An arginine on one helix of the target, shikimate kinase from an Acidimicrobiia bacterium, offered a binder both a positive charge and a long aliphatic stem to lean against. The starting design, a 74-residue minibinder, laid two helices across this part of the enzyme. The structures and binding effects described here came from structure-based prediction, and none was measured.

Target sequence: MPRPIVLVGLMGVGKTTVGRALAESIGYRFIDNDAGIEAEYDATGAELAERLGVDGLHRLEAAQLANALGSFGAEPIVIAAAASVVEDEASRSLLDDHPVVWLDASPAYLADRLGRDHHRRSLGPDPQDALSRQSEERRGPFAAIADVTVAVEGRSRQSIVEEIVHRLTSTATPATDG

Starting binder sequence: SEERRIVESFVKRVDRLLDAHALFHHDVLKKLGPYLSGEEDAEIRQIFFEIYKALDRLYVILAEKYQRLKRAEQ

Modelled complex:
Amino acid sequence: MPRPIVLVGLMGVGKTTVGRALAESIGYRFIDNDAGIEAEYDATGAELAERLGVDGLHRLEAAQLANALGSFGAEPIVIAAAASVVEDEASRSLLDDHPVVWLDASPAYLADRLGRDHHRRSLGPDPQDALSRQSEERRGPFAAIADVTVAVEGRSRQSIVEEIVHRLTSTATPATDG
Amino acid sequence: SEERRIVESFVKRVDRLLDAHALFHHDVLKKLGPYLSGEEDAEIRQIFFEIYKALDRLYVILAEKYQRLKRAEQ
Repeated sequence: MPRPIVLVGLMGVGKTTVGRALAESIGYRFIDNDAGIEAEYDATGAELAERLGVDGLHRLEAAQLANALGSFGAEPIVIAAAASVVEDEASRSLLDDHPVVWLDASPAYLADRLGRDHHRRSLGPDPQDALSRQSEERRGPFAAIADVTVAVEGRSRQSIVEEIVHRLTSTATPATDG
Repeated sequence: SEERRIVESFVKRVDRLLDAHALFHHDVLKKLGPYLSGEEDAEIRQIFFEIYKALDRLYVILAEKYQRLKRAEQ
């Protein structure tokens, strides 16, 4: 089983819940960089963007990923990364050395899910519009960095985790006859 | 203003230092890691963490200053 494993995807796609379930399933630790920046700075992402600019928030998110990958090296961990890191050149370079799983879903699905989960309402007054714009900006980078892409719409967490495990262990097979 | 341009330049330079530090940290652990004792490994990882926190703090100071200057000039 490759390690560390990095999950990427837009807000609302389930990086935290899938990441925790995946880590439990394979006996790995779980690191939530996606949620961790607010705890570290005792501020919301919106507050950090106001204080530092959006580019500043993204810089801190990239630094968290780099620190997690460096601190835990080849340890058996699952990291949920902030969505913005795929736009960062240095972060992409670091991720090339690790298995990256893209959890994919449409902006409409994500907006509906976030509406029922008030925990993630930081997208402003029109979450679907914000998610559509982020999807347009990030789909190319997500596709380019991902070793495995998993569609999550309408699927149980267990089904998603099982696909991730299957595809990561299948791709780790020596490449002679497949 | 000149002040805003100078501050912006240093924000970008600290950003590059964070990138370089991240890549260096990764390369050290990947290549040197197999030759480190458990104690050496733990100490080096702690040192890299401390450097990250210092660079993050510097970045935050400069980025906040830049944002204040931008707003004051609008």

That arginine was target R59. Toward one end of the site lay target E50, R51 and L52, and toward the other G70, L94 and D97. Each candidate carried mutations in the binder and was compared with the parent, the best design up to that point.

## Candidate 1: position 29

The first mutation was L to N at position 29, in helix 1, where the leucine had rested against target G70. It was expected to enhance affinity, and the candidate became the parent. The asparagine hydrogen-bonded to the G70 backbone, and binder H26 settled against target D97. An amide probably suited this accessible backbone better than a hydrocarbon did.

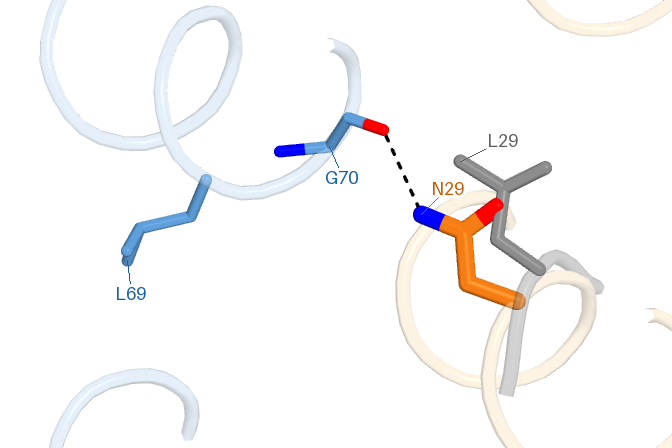
L to N at position 29 beside target L69 and G70, with the old side chain gray, the new one orange and target residues blue. Each close-up shows one of several predicted models, with close polar atoms joined by dashes; the text goes by what most predictions agree on, which may be fewer bonds.

## Candidate 2: positions 60 and 63

Helix 2 received V to F at position 60 and A to M at position 63. Both original residues touched target L52, and the valine also met target Y41. The pair was predicted to diminish binding sharply and was dropped. F60 additionally reached target R51 and M63 reached target G56, but binder E64 lost target L52 and binder Q67 lost target G53. Crowding was plausible, though neither mutation could be singled out.

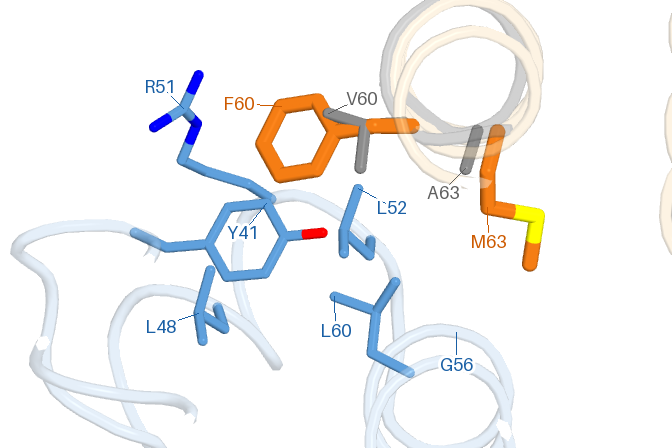
V to F at position 60 and A to M at position 63, with target Y41, R51, L52 and G56.

## Candidate 3: position 63

A to L at position 63 enlarged the alanine facing target L52. A large reduction in affinity was expected, so the parent stayed. Leucine touched target L52 and G56, but binder Y59 lost target G56, binder V60 lost target L52, and binder D15 lost a backbone hydrogen bond with target R59. The branched side chain may have wedged its neighbors away.

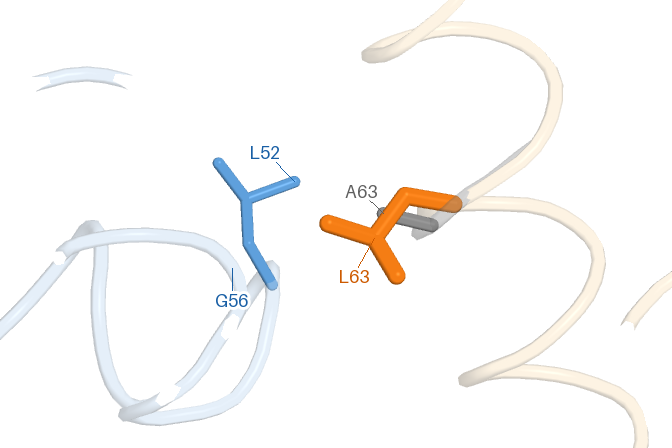
A to L at position 63, with target L52 and G56.

## Candidate 4: positions 19 and 49

This candidate combined D to S at position 19 with F to H at position 49. The aspartate had formed a salt bridge with target R59 and touched A90, while lying near the like-charged target D88. The phenylalanine had leaned on target N67.

Together they were predicted to boost binding, and both were carried forward. S19 hydrogen-bonded to target R59 and H49 to target N67, although binder D15 lost its backbone hydrogen bond with R59. Relief of repulsion, a polar partner for N67, or both could have accounted for the gain.

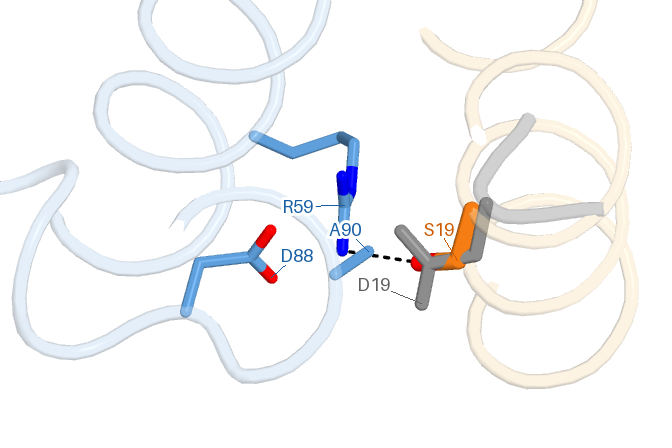
D to S at position 19, with target R59, D88 and A90.

## Candidate 5: position 19

S to Y at position 19 replaced the serine hydrogen-bonded to target R59. This was expected to reduce affinity greatly, and serine was retained. The complex could not be modelled reliably, so any explanation was tentative, but a ring may have been too large for a place that had accommodated aspartate and serine.

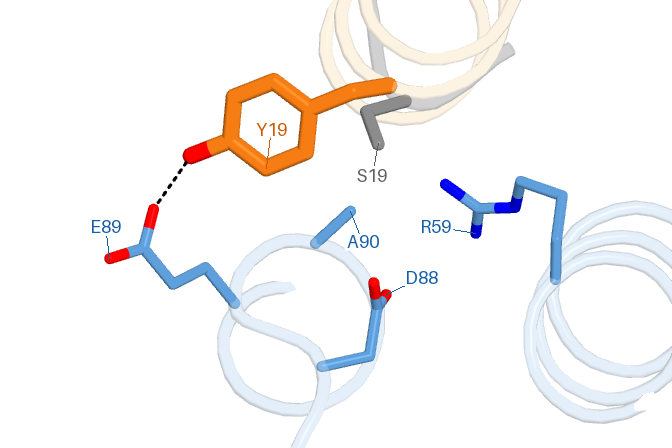
S to Y at position 19, with target R59, D88, E89 and A90.

## Candidate 6: positions 30 and 49

K to N at position 30 accompanied H to N at position 49. The lysine had made a salt bridge with target D97, and the histidine a hydrogen bond with target N67. The candidate was predicted to diminish binding and was set aside. N49 kept the hydrogen bond, but N30 only grazed D97, and binder D15 no longer nestled against target R59. The missing charge pair was a likely contributor, though it was not tested alone.

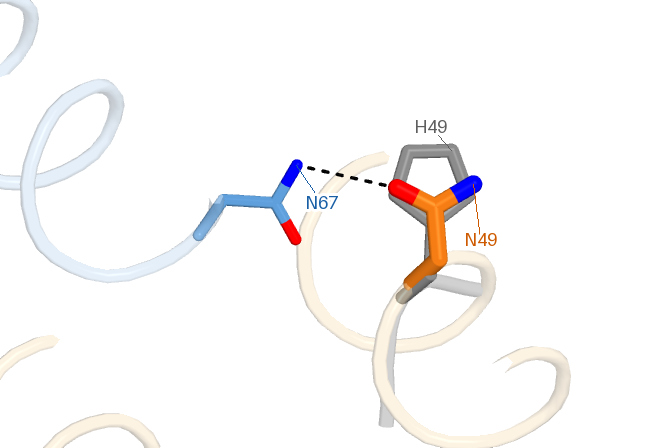
H to N at position 49, with target N67.

## Candidate 7: position 59

Y to F at position 59 removed the hydroxyl from a ring lying against target G56 and R59. Predicted binding was essentially unchanged, and the parent kept its tyrosine. Phenylalanine made the same contacts, suggesting that the hydroxyl added little.

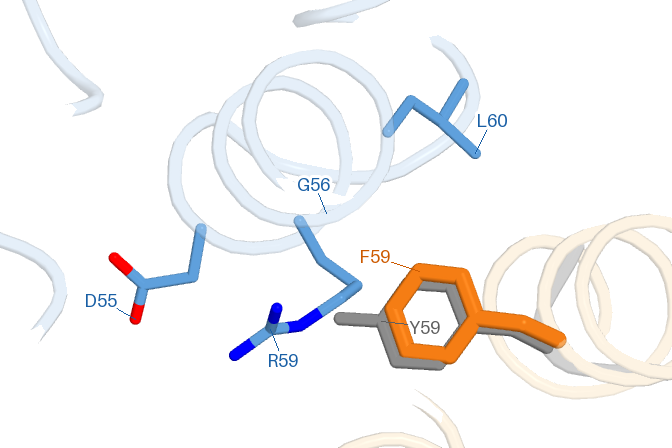
Y to F at position 59, with target D55, G56, R59 and L60.

## Candidate 8: position 63

A to M at position 63 was now tried alone, again replacing the alanine against target L52. It was expected to leave affinity about the same and was not adopted. Methionine added target G56, while binder Q67 lost target G53. Its flexible, unbranched chain perhaps fitted where leucine had not. This also cast suspicion on F60 in candidate 2, although the parent had since changed.

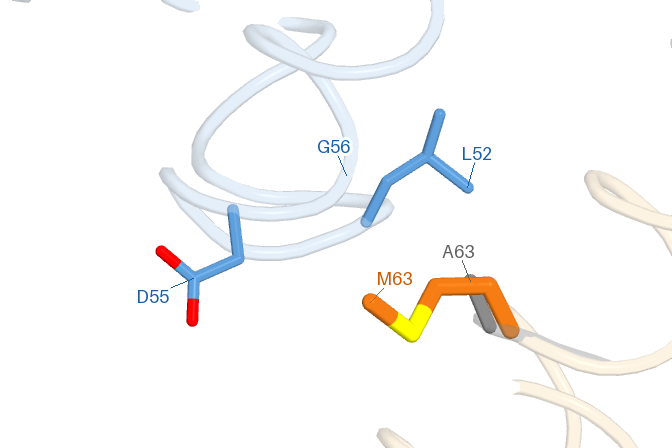
A to M at position 63, with target L52, D55 and G56.

## Candidate 9: position 18

L to K at position 18 replaced a leucine resting on target R59. The mutation was predicted to diminish binding, leaving the parent in place. Lysine merely brushed target R59, L60 and A63, though binder Y52 gained a hydrogen bond to target E40. Trading nonpolar contact for a positive charge beside an arginine probably explained the loss.

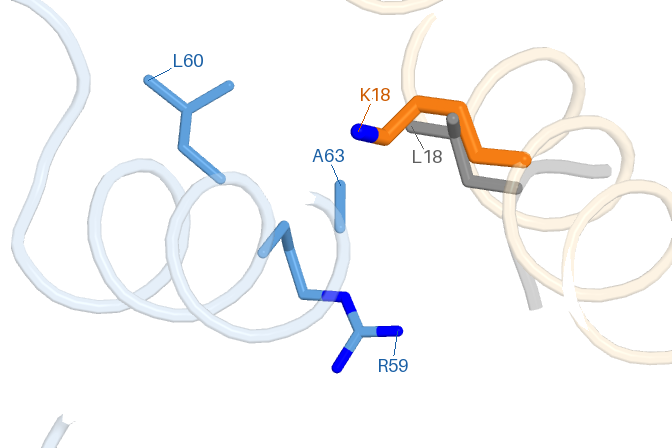
L to K at position 18, with target R59, L60 and A63.

## Candidate 10: position 59

Y to E at position 59 exchanged the ring over target G56 and R59 for an acid. Affinity was expected to fall steeply, and the glutamate was discarded. No dependable binding arrangement emerged. A possible salt bridge to R59 apparently could not substitute for the ring's broad surface.

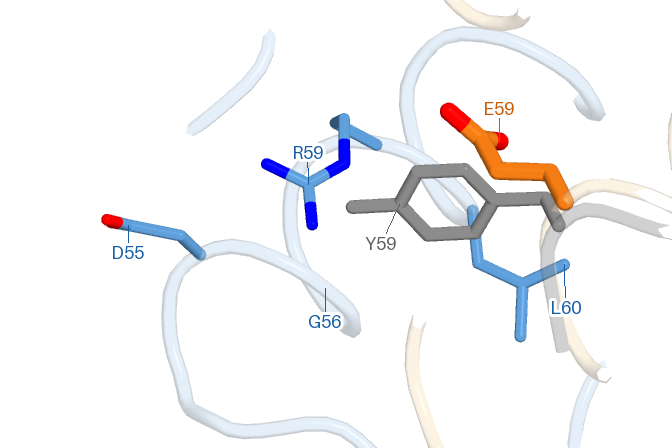
Y to E at position 59, with target D55, G56, R59 and L60.

## Candidate 11: positions 18 and 67

L to K at position 18 was paired with Q to N at position 67. The leucine had touched target R59, while the glutamine lay along target R51, L52 and G53 and hydrogen-bonded to the L52 backbone.

The combination was predicted to diminish binding severely and was not kept. K18 again made only glancing contact. The shorter amide bonded to the backbone of target E50 and R51 instead and lost G53, while binder A63 lost target L52. Since lysine alone had cost less, the shortening probably added to the damage.

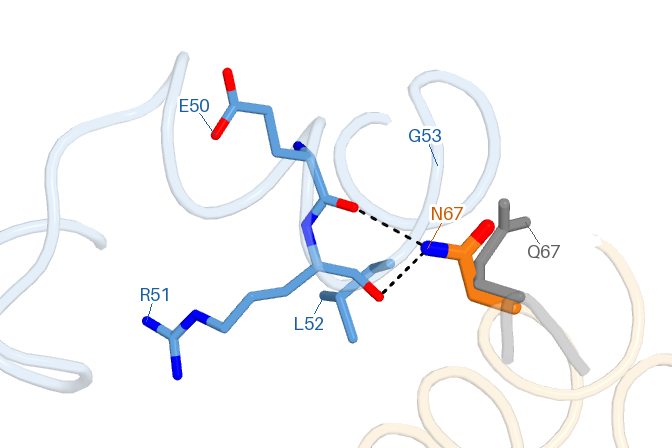
Q to N at position 67, with target E50, R51, L52 and G53.

## Candidate 12: position 59

Y to L at position 59 put an aliphatic side chain in place of the ring contacting target G56 and R59. This was expected to reduce affinity, so tyrosine remained. Leucine touched target R59 and L60 but missed G56, and binder Q67 lost its hydrogen bond to target L52. Taken with phenylalanine and glutamate, this suggested that a flat ring covered the glycine best.

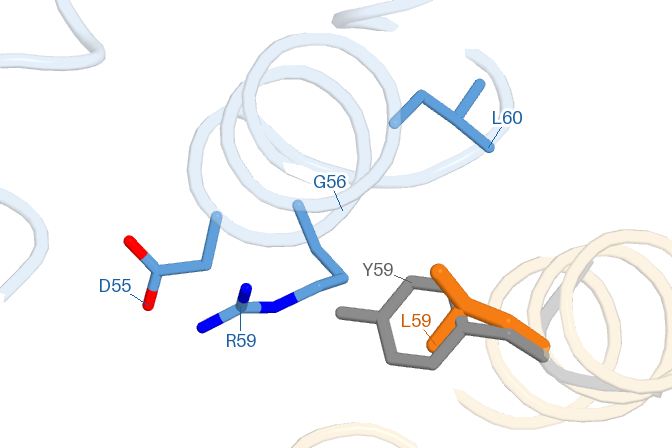
Y to L at position 59, with target D55, G56, R59 and L60.

## Candidate 13: position 56

D to T at position 56 replaced an aspartate that hydrogen-bonded to target Y41 but sat near the negative target E40. The change was predicted to boost binding and gave a new parent. Threonine nestled against target L60, and binder Y52 gained a hydrogen bond to target E40 and contact with Q64. Removing the repulsion plausibly freed E40 for the tyrosine, outweighing the lost contacts with Y41.

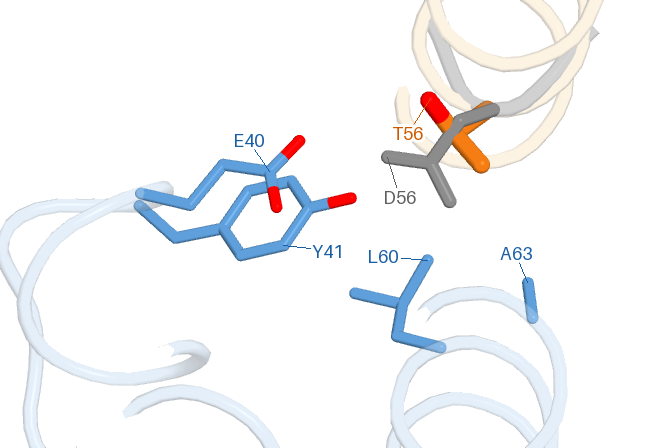
D to T at position 56, with target E40, Y41, L60 and A63.

## Candidate 14: position 25

H to A at position 25 removed a histidine that touched target G70 and hydrogen-bonded to its backbone. Little change in affinity was expected, and the histidine stayed. Alanine made no lasting contact, and binder N29 lost its own bond to G70, while binder K30 gained contact with target D97. The contacts did not explain why these losses cost so little.

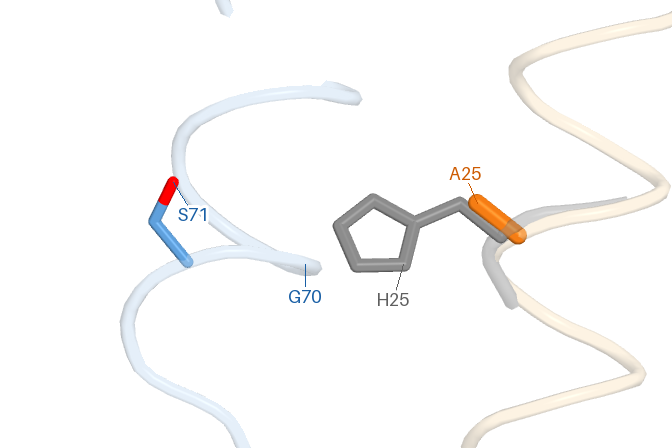
H to A at position 25, with target G70 and S71.

## Candidate 15: position 53

K to N at position 53 replaced the lysine in a salt bridge with target E40. Binding was predicted to hold steady, and the parent was retained. Asparagine scarcely reached E40, so this bridge probably contributed little, as is common for charge pairs exposed to water.

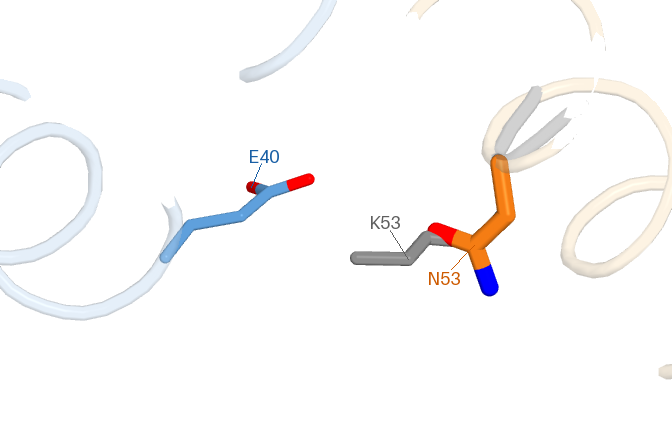
K to N at position 53, with target E40.

## Candidate 16: position 64

E to W at position 64 replaced a glutamate that touched target R51 and L52 and formed a salt bridge with R51. With expected affinity about level, it was not carried forward. Tryptophan lay against R51 alone, and binder R71 gained a salt bridge with target E50, which may have offset the lost one.

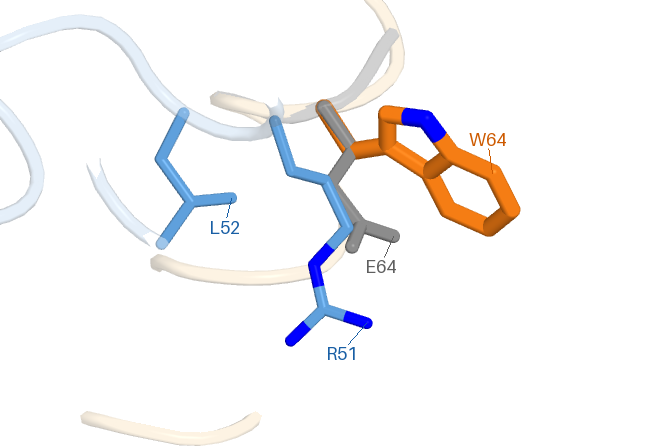
E to W at position 64, with target R51 and L52.

## Candidate 17: positions 15 and 56

D to W at position 15 came with T to M at position 56. The aspartate had formed a salt bridge with target R59, and the threonine had touched target L60. The pair was expected to reduce affinity, and neither was kept. W15 met target R59 and A62, and M56 still touched L60. Binder Y59 gained a hydrogen bond to target R59, but binder L18 and S19 lost that arginine, and binder Y52 lost its bond to target E40. Either larger side chain could have been responsible.

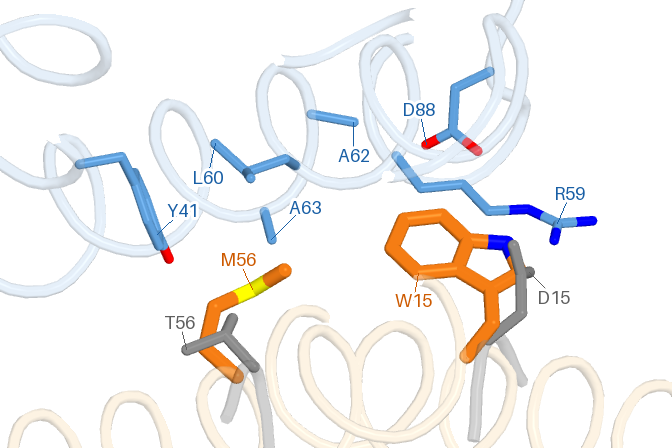
D to W at position 15 and T to M at position 56, with target Y41, R59, L60 and A62.

## What the predictions favored

Candidate 13 was the best design overall, with a confidently modelled interface and far stronger predicted binding than the start. It carried S19, N29, H49 and T56.

Final binder sequence: SEERRIVESFVKRVDRLLSAHALFHHDVNKKLGPYLSGEEDAEIRQIFHEIYKALTRLYVILAEKYQRLKRAEQ

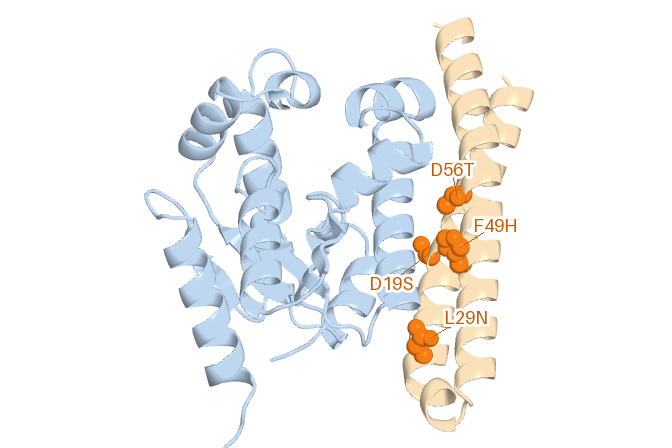
The final complex, with the target pale blue, the binder pale orange and side chains differing from the start as orange spheres.

Around target R59, the predictions favored leucine at binder position 18, a small polar residue at 19 and an aromatic ring at 59, alongside the aspartate at 15. Near target E40 and L60, they preferred a compact, uncharged residue at binder position 56, with binder Y52 bonding to E40. Toward target L52, the favored binder residues were valine at 60, alanine or methionine at 63 and glutamine at 67. At the other end, binder N29, K30 and H49 supplied polar partners for target G70, D97 and N67, although the evidence for K30 and H49 came from paired mutations.

Binder positions 25, 53 and 64 tolerated the substitutions tried. The predictions argued against acids close to the target's own acids, lysine at 18, tyrosine at 19, leucine at 63 and loss of the ring at 59.